# Changes to a minibinder against the RNA chaperone Hfq

The target was the RNA chaperone Hfq from unclassified Acidobacteriota.

Target sequence: MRGMVHRKQAPPDQTNAENYYFIKQMQNKTAMVVMLDDGTELHGWVEWYDRNCIKLNRTEGPNLMIYKHAIRYMFKEEELRQRRRRPPRE

Starting binder sequence: LTPEDMEAFLARAEYQTEEIFRKERARGNPEEALRISEINARNYSEDLGMPLKYQERYLAIIRKYAQ

Co-folded model of the target and the binder:
């Protein structure tokens, strides 16, 4: 009866593995980089998340509730300090 | 985590990987798409305790869209 799905077979909004990953980051207060689709780069740590949103706490500005669909990508800030010294591969 | 959880994760990871490469290519940055994808593969593999066969599939997905 409920066959009218508009998302064109988009994958689920959340998976158990993704939940486990984010819970771990929240518990550890992992510093994260969040890049928004408009090019805005945010730094902070995840306070909570749900199906549609992430709450990002920040020291350099207001804490933000960010809709997941506005996120281009995110990654752990430690990846910047790791400095991928591996030279650019042509 | 169950094998079904891993399959669901990889399906979503493939969707996201395709999206990252498509968007970053449009911005002229395919190298950035590769960097971000490889970082995410490593971070998820470590924090999820991902069995090697799924790690290899994740890397294969990245290679598929990097071409």
């Amino acid at each position: 009866m409920r066959g009218m799905v508009h998302r064109k077979q988009a994958p689920p909004d959340q998976t158990n593995a993704e939940n486990y990953y984010f819970i771990k980051q929240m518990q550890n207060k992992t510093a994260m980089v969040v890049m928004l689709d408009d090019g805005t780069e945010l730094h902070g740590w995840v306070e909570w998340y749900d199906r549609n949103c992430i709450k990002l706490n920040r020291t350099e500005g207001p804490n933000l509730m960010i809709y997941k669909h506005a996120i281009r990508y995110m990654f752990k800030e430690e990846e910047l300090r790791q400095r991928r010294r591996r030279p650019p591969r042509e | 985590l169950t094998p079904e959880d891993m399959e669901a994760f990889l399906a979503r990871a493939e969707y996201q990987t395709e999206e990252i490469f498509r968007k970053e290519r449009a911005r002229g940055n395919p190298e950035e798409a590769l960097r971000i994808s490889e970082i995410n593969a490593r971070n998820y593999s470590e924090d999820l305790g991902m069995p090697l066969k799924y790690q290899e599939r994740y890397l294969a997905i990245i290679r598929k869209y990097a071409q």

Every effect described here rests on how a computational model rated a predicted interface, so neither structures nor outcomes were measured.

## L to V at position 1, I to V at position 36, N to M at position 43

The binder's terminal L1 lay against target N16 and A17. In helix 2, I36 covered target Y73 and F75, while N43 touched target K76 and hydrogen-bonded to target E79. Predicted binding was weaker, so the starting sequence remained the working design. V1 only grazed target A17, V36 lost target F75, and M43 touched target F75, K76 and E79 without the hydrogen bond. Reduced packing or the missing bond could have been responsible.

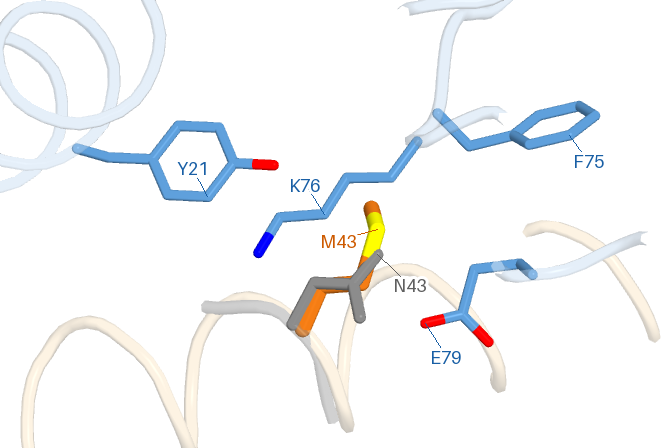
N to M at position 43, with the old side chain in gray, the new one in orange and target Y21, F75, K76 and E79 in blue. Dashes in these pictures mark polar contacts in a single prediction; the text goes by what most predictions agree on, which may be fewer bonds.

## E to K at position 31, R to Q at position 42, L to M at position 48

Along binder helix 2, E31 had no stable partner, R42 formed a salt bridge with target E79, and L48 nestled among target A17, Y20 and Y21. This variant was a far poorer predicted binder and was dropped. It could not be placed reliably on the target, leaving no contacts from which to judge the individual changes.

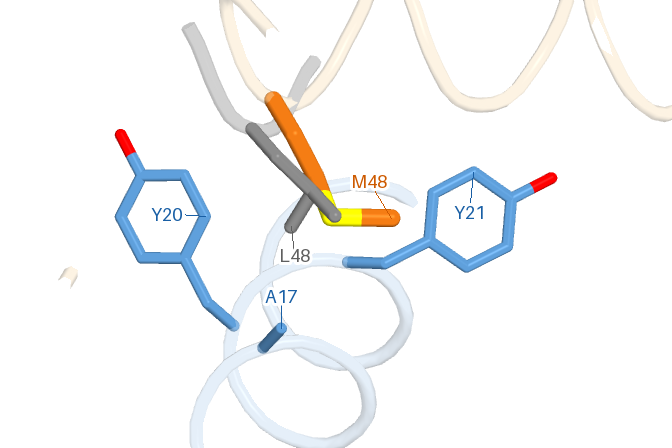
L to M at position 48, with target A17, Y20 and Y21.

## Y to Q at position 44

Y44, in binder helix 2, rested against target Y21. The change was predicted to be harmful and was not kept. Q44 still reached target Y21, and polar contacts rearranged elsewhere. A flexible amide was probably a poorer packing partner for that tyrosine than another aromatic ring.

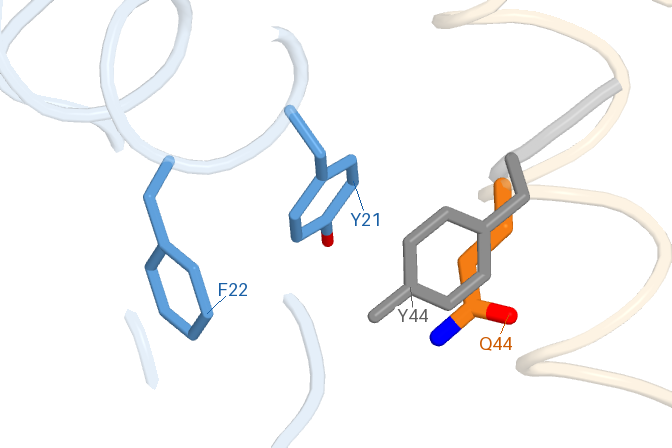
Y to Q at position 44, with target Y21 and F22.

## E to R at position 32

E32, early in binder helix 2, hydrogen-bonded to target Y73. Predicted binding hardly moved, and the working design kept E32. The arginine packed against target Y73 instead, suggesting that neither the hydrogen bond nor the negative charge was essential.

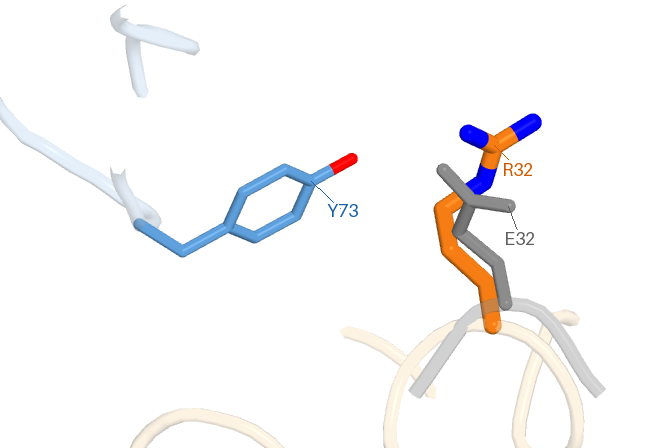
E to R at position 32, beside target Y73.

## N to L at position 40

N40, midway along binder helix 2, only brushed target M74 and F75. Predicted binding was stronger, and this variant became the working design. L40 settled against target F75, where a nonpolar side chain likely covered the ring better than a polar amide. Elsewhere, binder N43 gained a hydrogen bond to the backbone of target K76, binder A8 met target T15, and binder E32 lost its bond to target Y73.

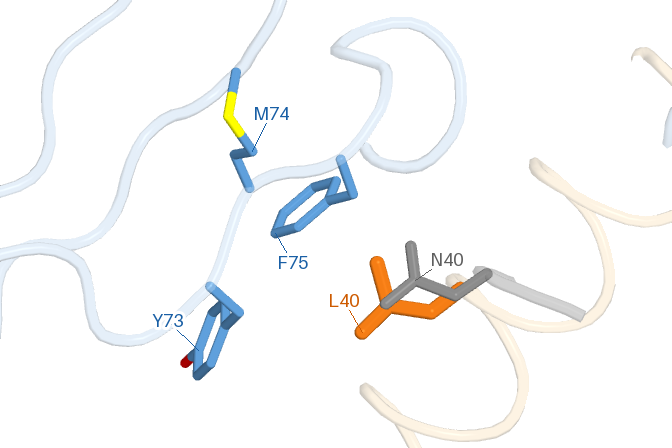
N to L at position 40, with target Y73, M74 and F75.

## R to W at position 42

R42 in binder helix 2 paired with the oppositely charged target E79. Replacing it was predicted to be very harmful, so arginine stayed. W42 lay against target R86, P87 and P88, binder E46 sat near the like-charged target E79, and binder I36 lost target F75. The new packing apparently could not repay the lost salt bridge and these disturbances.

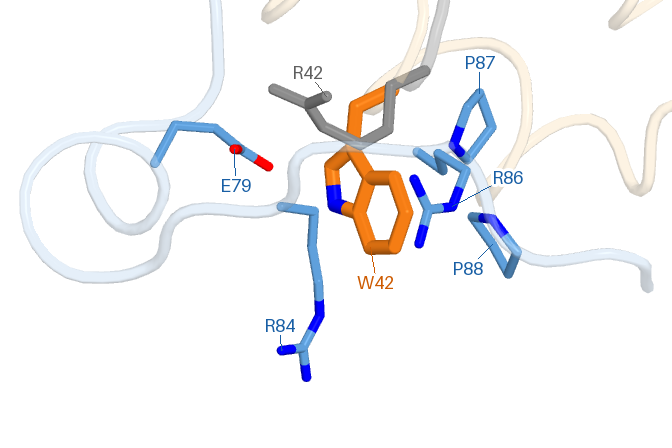
R to W at position 42, with target E79, R84, R86, P87 and P88.

## A to L at position 8, Y to R at position 65

In the binder, A8 of helix 1 touched target T15, and Y65 of helix 3 grazed target K8. The variant was about an equal predicted binder and was not adopted. L8 only skimmed target P11 and T15, R65 had no lasting partner, and binder E14 lost a salt bridge to target K8. Those contacts seemed to count for little.

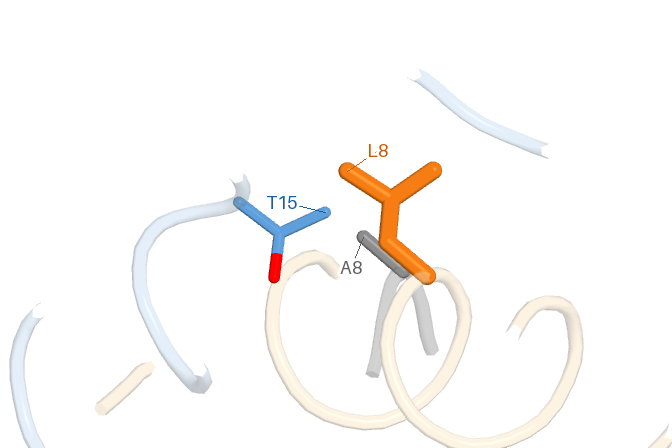
A to L at position 8, beside target T15.

## D to E at position 5, I to V at position 39, N to Q at position 43

D5 in binder helix 1 hydrogen-bonded to target N16. In helix 2, I39 touched target F75 and E79, while N43 hydrogen-bonded to target E79 and the backbone of target K76. Together the changes weakened predicted binding, and none was kept. E5 preserved its contacts, but V39 and Q43 both lost target E79 while holding their other partners. That looser hold was a plausible cause.

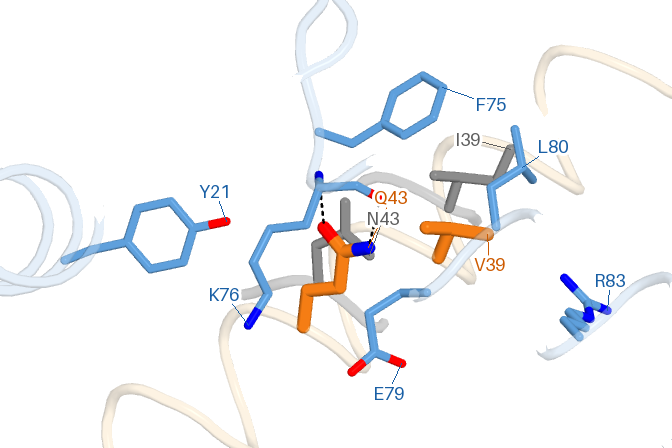
N to Q at position 43 and I to V at position 39, with target Y21, F75, K76, E79, L80 and R83.

## K to R at position 23, I to L at position 39, N to Q at position 43

K23 in binder helix 1 formed a salt bridge with target D37, and binder I39 and N43 both engaged target E79. The result was a poorer predicted binder, which was set aside. R23 barely reached target D37 and R72. L39 and Q43 lost target E79, as did the unchanged binder R42. This again suggested that target E79 mattered, though no single change could be blamed.

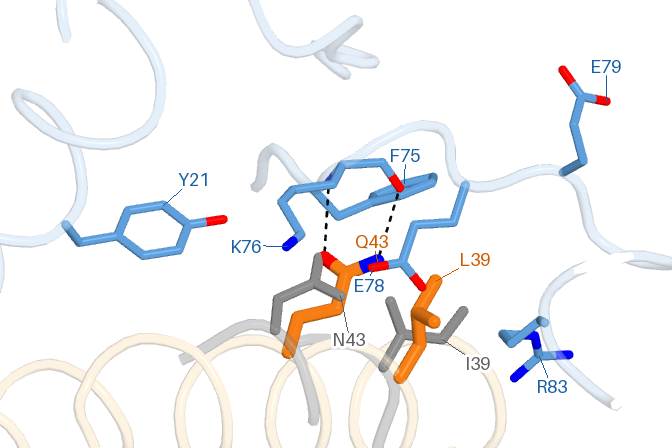
N to Q at position 43 and I to L at position 39, with target Y21, F75, K76, E78, E79 and R83.

## F to T at position 9, Y to F at position 15, I to E at position 20

On binder helix 1, F9 contacted target A17 and E18, Y15 lay along target K8 through P11, and I20 leaned on target Y73. Predicted binding was far weaker, and the variant was discarded. No trustworthy arrangement of the complex emerged. Shrinking F9 or putting a charge in place of I20 may have removed important nonpolar packing, but there were no contacts to confirm it.

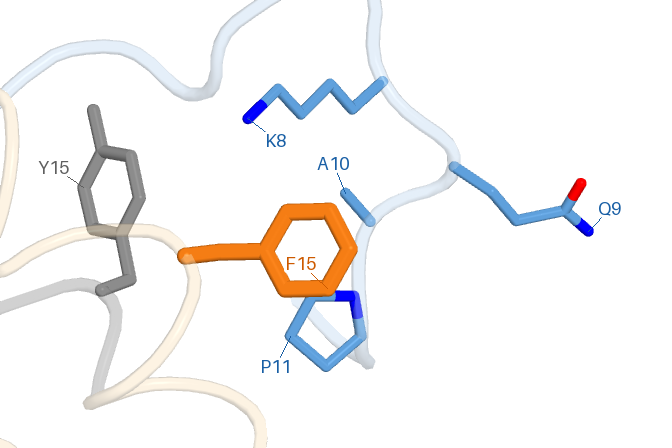
Y to F at position 15, with target K8, Q9, A10 and P11.

## A to L at position 41, Y to F at position 54

Neither A41 in binder helix 2 nor Y54 in helix 3 touched the target consistently. The pair of changes was predicted to be helpful, and both entered the working design. L41 and F54 made no stable target contact either, and binder E14 lost its salt bridge to target K8, so the interface did not explain the gain. Better packing among the binder's own helices was one possibility.

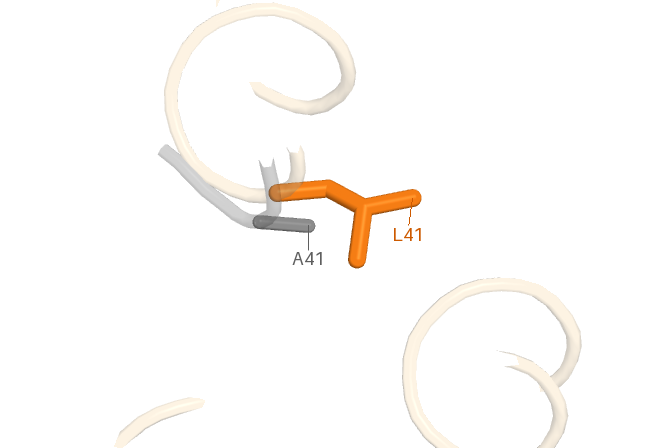
A to L at position 41, with no target residue near enough to draw.

## I to S at position 20

I20 in binder helix 1 sat against target Y73. With serine there, predicted binding was much weaker, so isoleucine was retained. S20 had no persistent target contact, and new hydrogen bonds from binder R12 and R27 to the target backbone did not compensate. A small polar side chain probably left the tyrosine ring poorly covered.

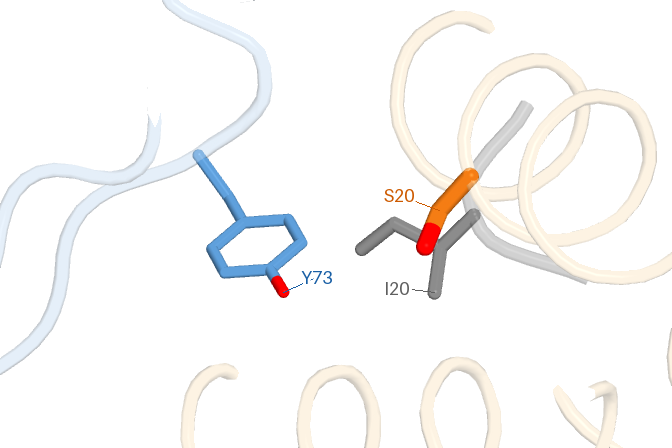
I to S at position 20, beside target Y73.

## K to E at position 53

K53 in binder helix 3 had no regular partner on the target. The charge reversal was predicted to be harmless but brought no clear gain and was not carried forward. E53 also stayed off the interface, which likely explained the tolerance.

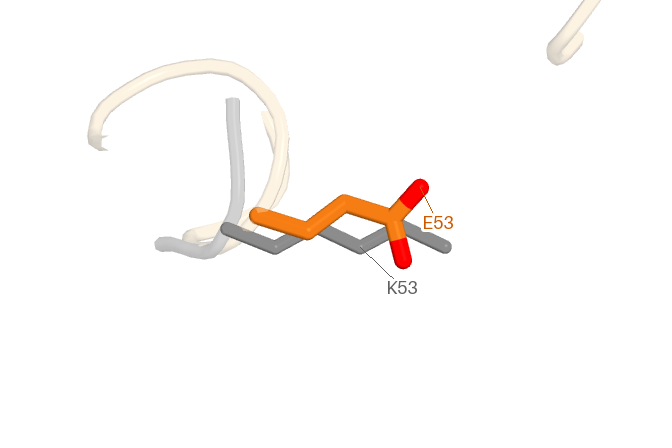
K to E at position 53, with no target residue within drawing distance.

## I to M at position 39

I39 in binder helix 2 packed against target F75 and E79. Methionine made a much poorer predicted binder and was rejected. M39 kept both partners, but binder I36 lost target F75 and binder N43 lost its bond to the backbone of target K76. The longer, unbranched chain may have disturbed the fit one helical turn away on either side.

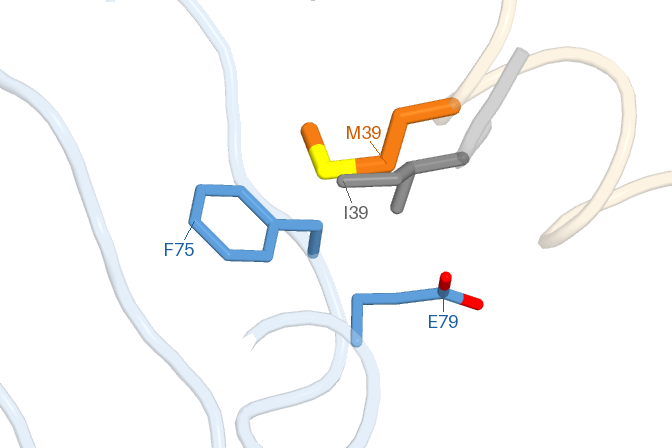
I to M at position 39, with target F75 and E79.

## Y to F at position 15

By this stage, Y15 in binder helix 1 only skimmed target K8 and Q9. Predicted binding was essentially unchanged, and tyrosine stayed. F15 rested on target P11, while binder R12 gained contacts with target P12. The tyrosine hydroxyl appeared dispensable.

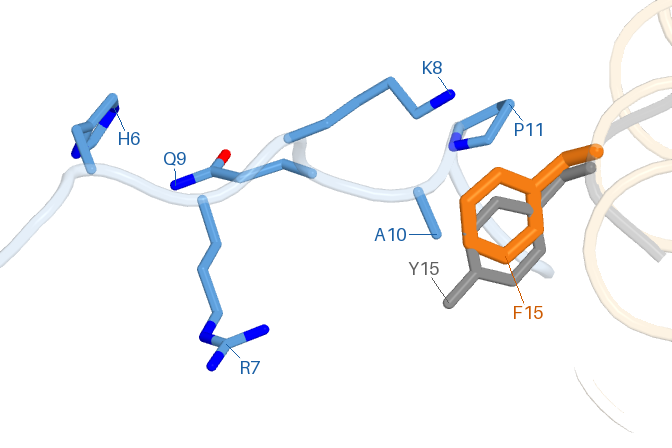
Y to F at position 15, with target H6 through P11.

## Y to Q at position 15, I to W at position 36, R to N at position 42

Binder Y15 brushed target K8 and Q9, binder I36 spanned target Y73 and F75, and binder R42 paired with target E79. The combination was predicted to be severely harmful and was dropped. W36 kept both aromatic partners and added target M35, but Q15 and N42 had no lasting contacts. The lost salt bridge fitted the earlier results at position 42, although the bulky tryptophan could also have contributed.

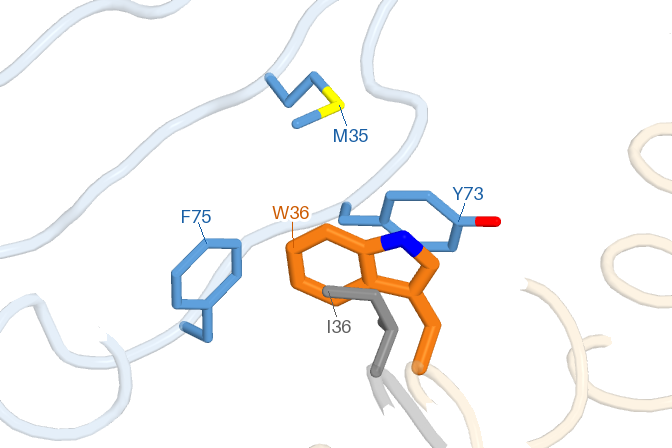
I to W at position 36, with target M35, Y73 and F75.

## I to W at position 20

Binder I20 supplied a compact nonpolar contact with target Y73. Predicted binding weakened with tryptophan, leaving the working design as it was. W20 still covered target Y73 and hydrogen-bonded to the backbone of target R72, but binder K23 lost its salt bridge to target D37. Taken with the serine result, this suggested a site suited to a medium-sized hydrophobic residue.

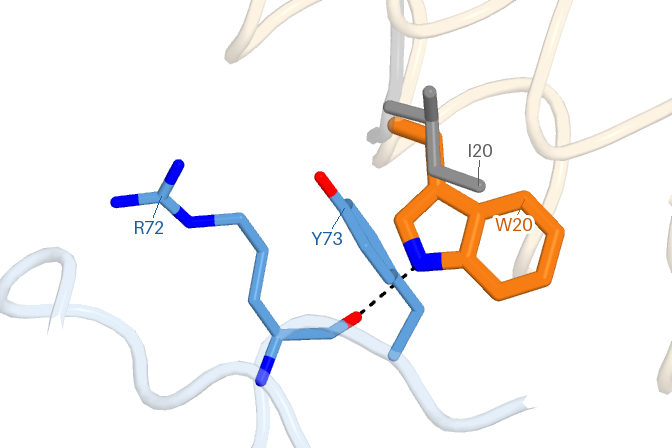
I to W at position 20, with target R72 and Y73.

## Y to L at position 15, K to F at position 23, E to L at position 32

In binder helix 1, Y15 grazed target K8 and Q9, and K23 paired with target D37. E32 in helix 2 barely reached target Y73. This variant was a better predicted binder and became the working design.

F23 spread across target M35, D37, R72 and Y73, L15 met target P11, and L32 remained marginal. Binder E19 gained a salt bridge to target R72, binder E24 hydrogen-bonded to target Y73, and binder R27 no longer sat near the like-charged target R72. Broad aromatic packing by F23 was a plausible contributor, but that change was never tested alone.

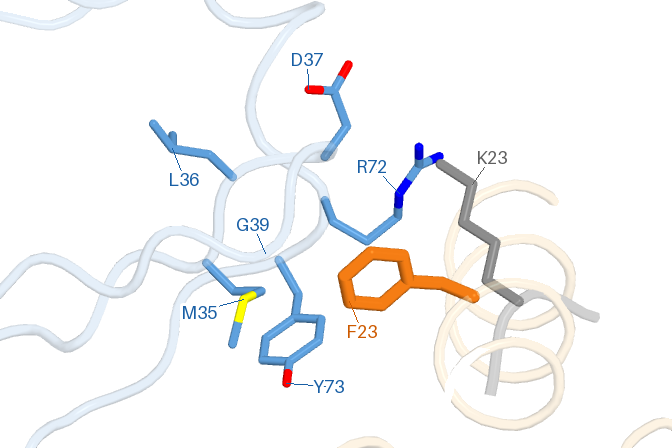
K to F at position 23, with target M35, L36, D37, G39, R72 and Y73.

## R to E at position 42

R42 in binder helix 2 still held its salt bridge to target E79. Reversing the charge was predicted to be harmful, and arginine was kept. E42 paired with target R85 instead, and binder N43 lost its hydrogen bond to target E79. A salt bridge further along the target was apparently no substitute for the original.

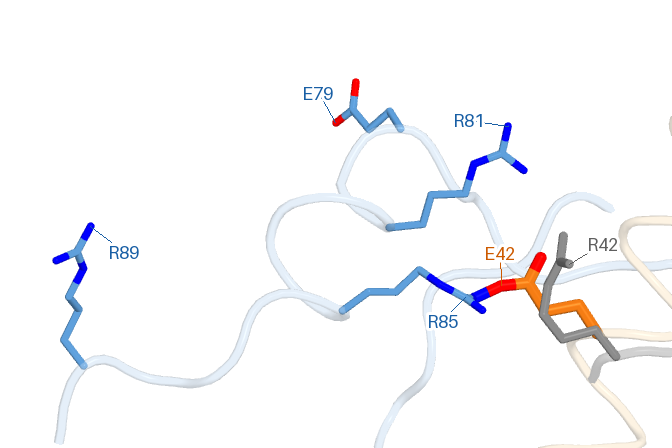
R to E at position 42, with target E79, R81, R85 and R89.

## The final design and what the predictions favored

The best design was a far better predicted binder than the start. It carried Y to L at position 15, K to F at position 23, E to L at position 32, N to L at position 40, A to L at position 41 and Y to F at position 54.

Final binder sequence: LTPEDMEAFLARAELQTEEIFRFERARGNPELALRISEILLRNYSEDLGMPLKFQERYLAIIRKYAQ

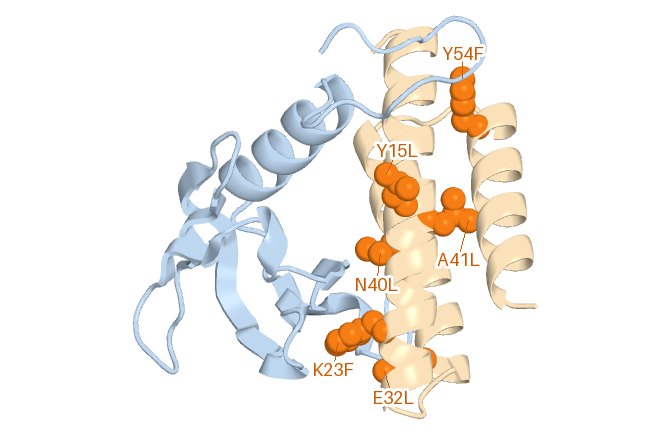
The final complex, with the target in pale blue, the binder in pale orange and side chains that differ from the start as orange spheres.

The predictions favored well-fitted nonpolar cover for the target strand bearing Y73 and F75, supplied by binder I20, I36, I39 and L40, with F23 extending it toward target M35. Beside that patch, they favored a positive charge at binder position 42 and a short amide at 43, both engaging target E79. The evidence at positions 23, 36 and 43 came only from combined changes, as did the support for L41 and F54 away from the interface.

Against target Y21, an aromatic ring at binder position 44 was preferred to glutamine. Binder F9 and L48 added nonpolar packing on the same target helix, and binder D47 made polar contacts with target K24, Q25 and K76, though none of these three was tested alone.

Binder positions 15, 32 and 53 accepted some substitution. The predictions argued against a small polar or very bulky residue at position 20, methionine at 39, and any trade of the salt bridge to target E79 for contacts further along the target's tail.